# Changing a nanobody against a PemK-like, MazF-like toxin

The target is a PemK-like, MazF-like toxin of a type II toxin-antitoxin system from Maritimibacter.

Target sequence: MLDTLNTQSVQQWQKTLKPGHIVTFRFPVRDCDETPKVRPCLVLDVIERGCVRFAVLAYGTTSRTNANRGFEIYVPGGLAGNLAGLRKPTRFVGARRATVSLDHPDFVCNREGTPILGHLVGTAFDRMNDVRARIHAFADMREERREQRMKARRRAAAHDRRQLSLF

Starting nanobody, numbered sequentially along the chain: EVQLVESGGGLVQAGGSLRLSCAASGSISDILFMGWYRQAPGKQRVVVASITSSGLPLYSNSVKGRFTISRDNAKNTVYLQMNSLKPEDTAVYYCWLRRYSGKDYWGQGTQVTVSS

All structures and outcomes here are computed predictions, not experimental measurements.

## R98Y

The binder's R98, in CDR3, hydrogen-bonds to target H136 and forms a salt bridge with D140. Does the R98Y mutant retain less affinity than the starting design?

Result: Yes, it is predicted to retain far less, and no reliable pose emerges. Tyrosine has no positive charge to pair with D140, which probably contributes.

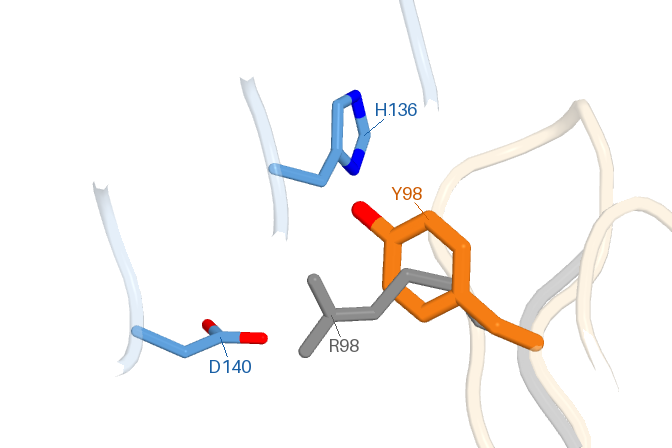
R98Y overlaid on the earlier pose near H136 and D140, with the old side chain gray, the new one orange and target residues blue. Dashes in these pictures mark polar contacts in a single prediction; the text goes by what most predictions agree on, which may be fewer bonds.

## Y100R

In CDR3, Y100 rests against target F125 and N129 and hydrogen-bonds to N129, with a backbone hydrogen bond to R132. Suppose Y100R were introduced. What would happen to binding?

Result: It would probably weaken sharply. The model cannot place this mutant with confidence. A flexible, charged arginine is likely a poor substitute for a flat ring beside F125.

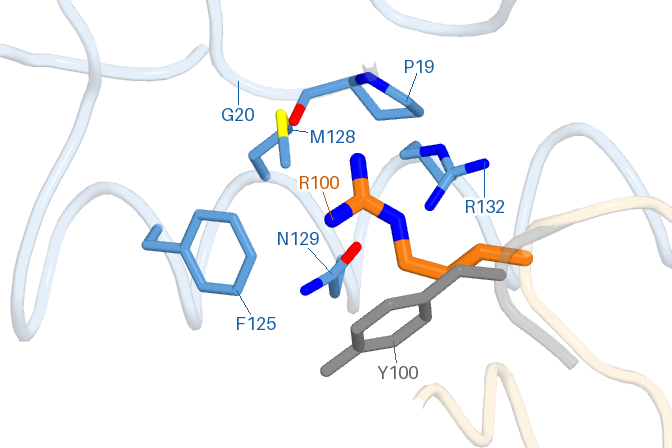
Y100R overlaid on the earlier pose near target F125, N129 and R132.

## L32D/S54V

L32 in CDR1 lies against target N129, R132, A133 and H136, while S54 in CDR2 hydrogen-bonds to D130. True or false: L32D/S54V would cost the binder some binding.

Result: True, a large loss is predicted, and the pose is uncertain. Aspartate puts a charge where leucine packed, and valine replaces a small polar group with a branched, greasy one. Either could be responsible.

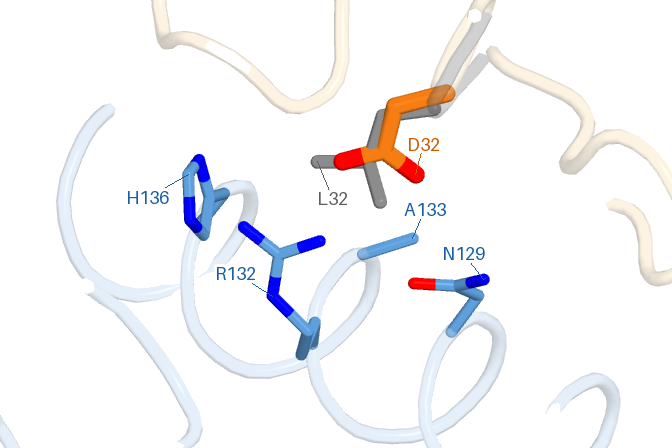
L32D overlaid on the earlier pose near target N129, R132, A133 and H136.

## L32V/T52V

T52 in CDR2 also hydrogen-bonds to target D130. Would you expect L32V/T52V, which alters both this residue and the leucine lying against A133 and its neighbors, to help the binder engage?

Result: No, it should hinder engagement severely, with no dependable pose. Valine may be too short at 32, and it lacks threonine's hydroxyl at 52, but the effects cannot be separated.

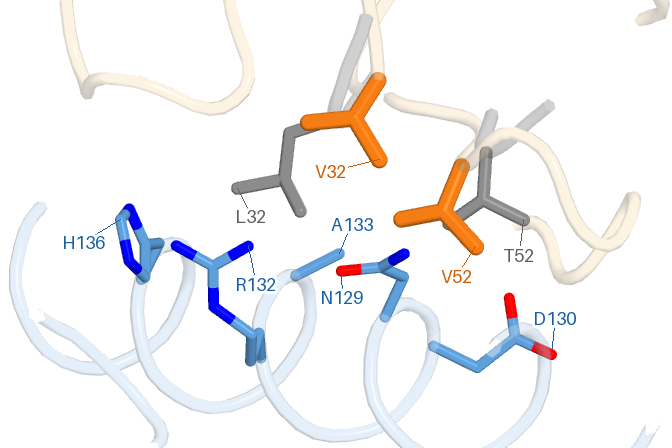
L32V/T52V overlaid on the earlier pose near target N129, D130, A133 and H136.

## L58R

L58 in CDR2 only grazes target A133, R134 and A137. Does L58R do anything to binding at all?

Result: Yes, it is predicted to strengthen it. The arginine packs against target R134, although this brings like charges together and the binder's V47 loses a backbone hydrogen bond to E144. Longer reach may help, but the contacts do not fully explain the gain. L58R is kept, making this mutant the parent, the design on which further changes are built.

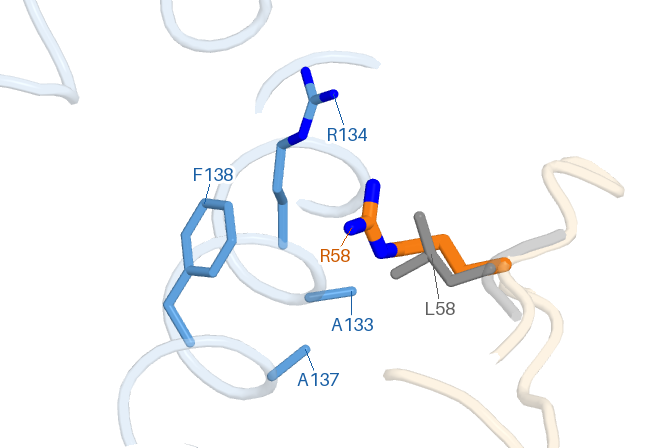
L58R near target A133, R134, A137 and F138.

## L32H/R58E

In the parent, L32 contacts target N129, R132 and H136, and R58 lies against R134. Answer with up, down or flat: how does L32H/R58E affect binding?

Result: Down, steeply, in the prediction, with no trustworthy pose. Glutamate might seem a natural partner for R134, but any benefit could be masked by a polar histidine fitting badly at 32.

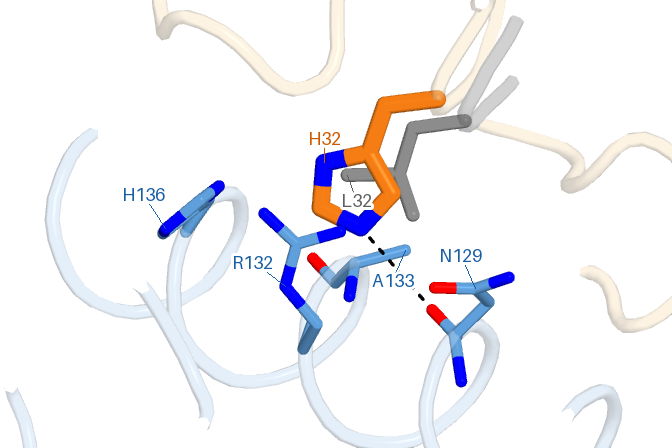
L32H near target N129, R132, A133 and H136.

## L56P

L56 in CDR2 leans on target D130. Does the L56P mutant retain less affinity than the parent?

Result: Yes, its predicted affinity is far lower, and its placement is unresolved. Proline restricts the backbone and may distort the loop that presents T52 and S54 to the target.

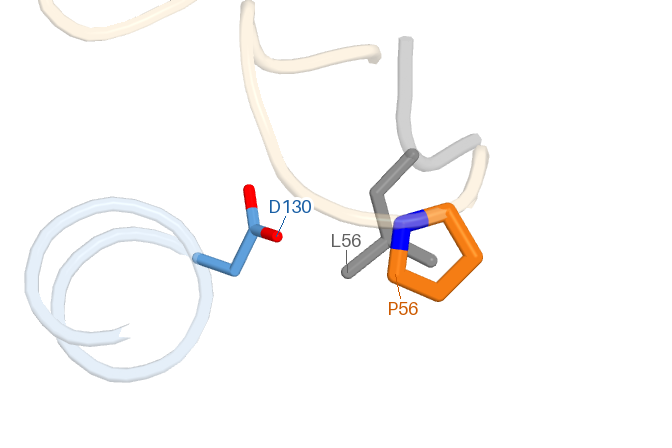
L56P overlaid on the earlier pose beside target D130.

## R98K/Y100R

The binder's R98 engages target H136 and D140, while Y100 meets F125, N129 and R132. Suppose R98K/Y100R were introduced. What would happen to binding?

Result: It would probably fall a long way, and no convincing complex forms. Y100R was already damaging alone, so this says little about whether lysine, which keeps the charge, could serve at 98.

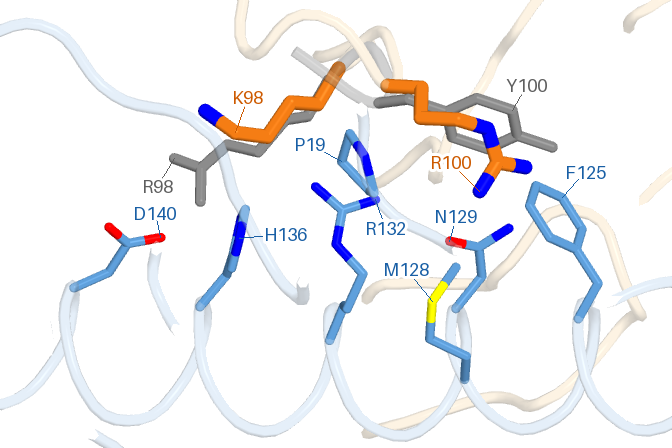
R98K/Y100R overlaid on the earlier pose near target F125, N129, H136 and D140.

## T52K/R58H

The parent's T52 touches and hydrogen-bonds to target D130, and its R58 sits against R134. True or false: T52K/R58H would cost some binding.

Result: True, much of the modelled binding is lost, along with any settled pose. Lysine could in principle pair with D130 but may be too long here, while histidine lacks arginine's reach. Neither change is tested alone.

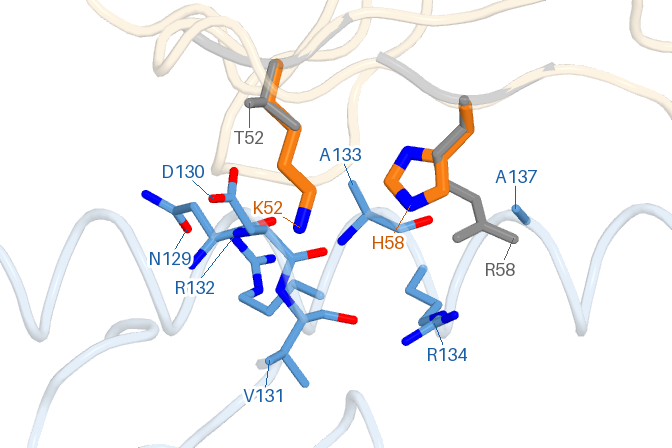
T52K/R58H overlaid on the earlier pose near target D130, A133, R134 and A137.

## S101D

S101 in CDR3 makes no lasting contact with the target. Would you expect S101D to help the binder engage?

Result: Yes, it is predicted to help. The aspartate makes no lasting contact either, though the binder's V47 regains its backbone hydrogen bond to target E144. The cause is unclear and may be an indirect effect on loop shape or overall charge. S101D joins L58R in the parent.

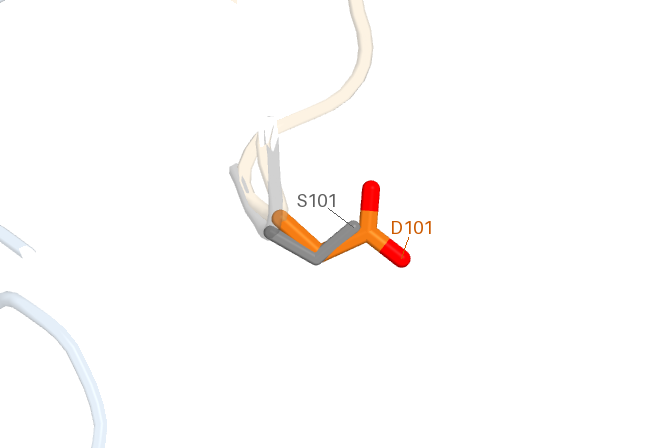
S101D, with no target residue close enough to be drawn.

## S54D/R98Q

The binder's S54 hydrogen-bonds to target D130, and R98 pairs with H136 and D140. Does S54D/R98Q do anything to binding?

Result: Yes, it greatly weakens predicted binding and leaves the pose in doubt. Aspartate would face the like charge of D130, and neutral glutamine cannot form a salt bridge with D140. Both are plausible causes.

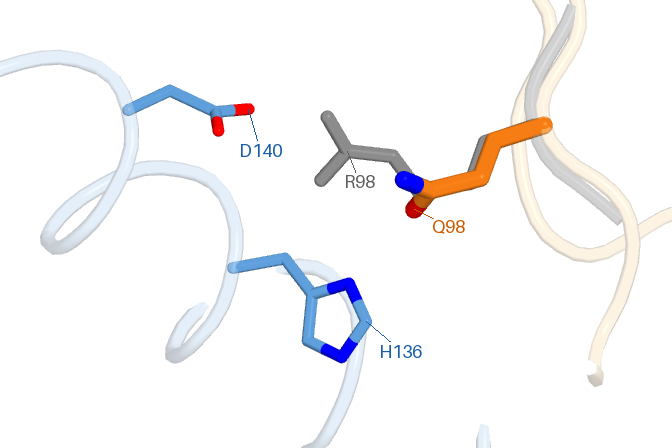
R98Q overlaid on the earlier pose near target H136 and D140.

## S54N

Here only S54, the CDR2 serine bonded to target D130, changes. Up, down or flat: how does S54N affect binding?

Result: Down, by a wide computed margin. Asparagine still hydrogen-bonds to D130 and also packs against it, so the contacts do not account for the drop. The position may simply need a very small side chain.

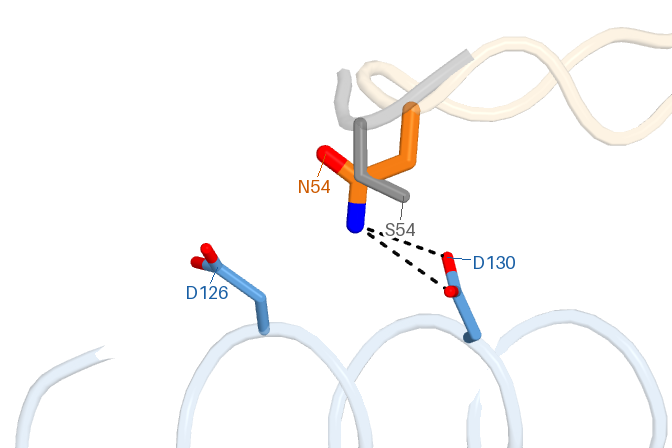
S54N near target D126 and D130.

## L56D

In the current parent, L56 only brushes target D130. Does the L56D mutant retain less affinity?

Result: Yes, far less is predicted. Yet the aspartate forms a salt bridge with target R134, and the binder's L32 and V47 gain packing on A133 and M141, respectively. These contacts leave the loss unexplained, though a short acid so near D130 could be repelled.

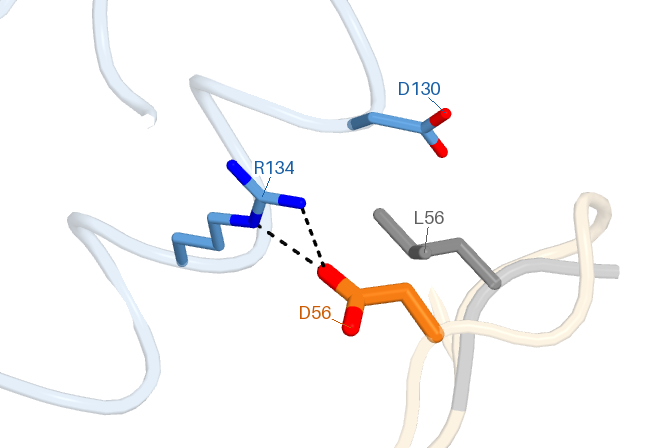
L56D near target D130 and R134.

## F33L/L56E

F33 in CDR1 makes only slight contact with target A133 and H136, as L56 does with D130. Suppose F33L/L56E were introduced. What would happen to binding?

Result: It would likely improve greatly. L33 nestles against target A133, H136 and A137, and E56 both packs on R134 and forms a salt bridge with it. The binder's L32 and T52 gain contact with A133, and V47 with M141. Meanwhile, hydrogen bonds from V47 to E144, T52 to D130 and Y100 to N129 disappear.

Leucine may fit the helix better than a rigid ring, and glutamate may reach R134 more comfortably than aspartate. Neither change can be credited alone, and both enter the parent.

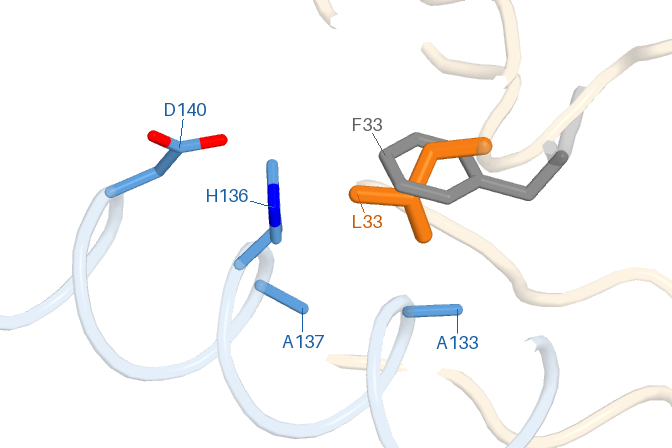
F33L near target A133, H136, A137 and D140.

## T52S/Y100E

T52 now rests on target A133, while Y100 keeps its packing on F125 and N129 and its backbone hydrogen bond to R132. True or false: T52S/Y100E would cost some binding.

Result: True, the predicted loss is large. The pose shifts, and neither new residue holds a steady contact. The binder's L33 also parts from H136 and A137, and R58 from M141. Losing the aromatic ring, threonine's methyl group or both probably loosens the fit, so the parent stands.

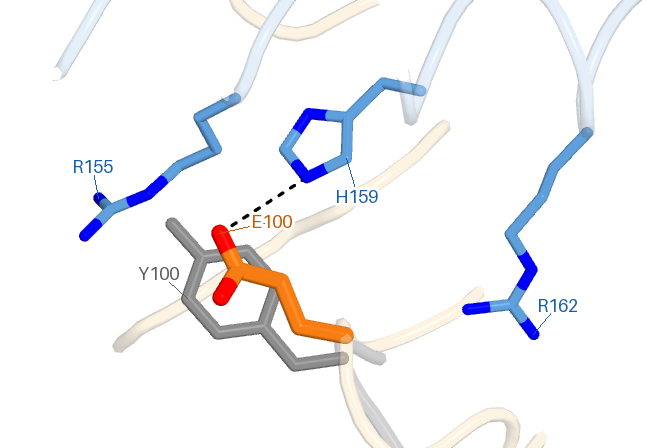
Y100E with the old binder overlaid on the new pose, near target R155, H159 and R162.

## What this target wants from a binder

The best design carries F33L/L56E/L58R/S101D. It is predicted to bind far better than the starting nanobody, with a confidently modelled interface.

Final sequence: EVQLVESGGGLVQAGGSLRLSCAASGSISDILLMGWYRQAPGKQRVVVASITSSGEPRYSNSVKGRFTISRDNAKNTVYLQMNSLKPEDTAVYYCWLRRYDGKDYWGQGTQVTVSS

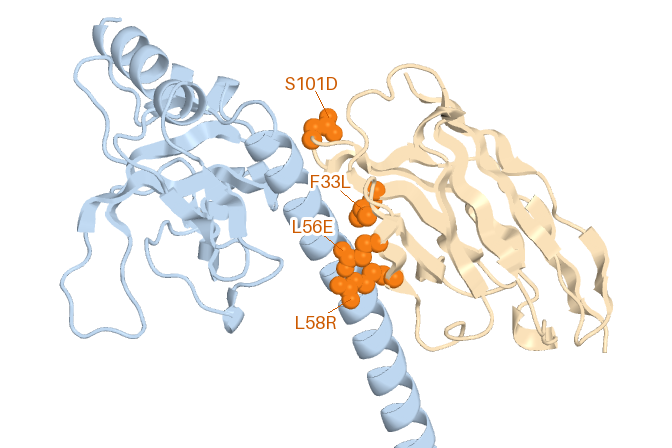
The final complex, with the target pale blue, the binder pale orange and the changed side chains as orange spheres.

The predictions favor a binder that follows the target's helical surface from F125 to R145. In CDR1, leucines at 32 and 33 cover the patch around A133 and H136. In CDR3, an aromatic residue at 100 lies against F125 and N129, and arginine at 98 pairs with H136 and D140.

In CDR2, the favored arrangement is threonine at 52 against target A133, a small serine at 54 bonded to D130, and glutamate at 56 paired with R134, a choice tested only alongside L33. Arginine at 58 reaches A137 and M141 despite the nearby like charge of R134. Framework residues V47 and N61 extend the packing to M141, E144 and R145, while the binder's D101 appears to help indirectly.

The predictions argue against tyrosine at 98, charged residues at 100, asparagine at 54, and proline or aspartate at 56. Replacing L32 or T52 also looks risky, although those changes come only in pairs. A new salt bridge or a preserved hydrogen bond is not enough by itself to improve predicted binding.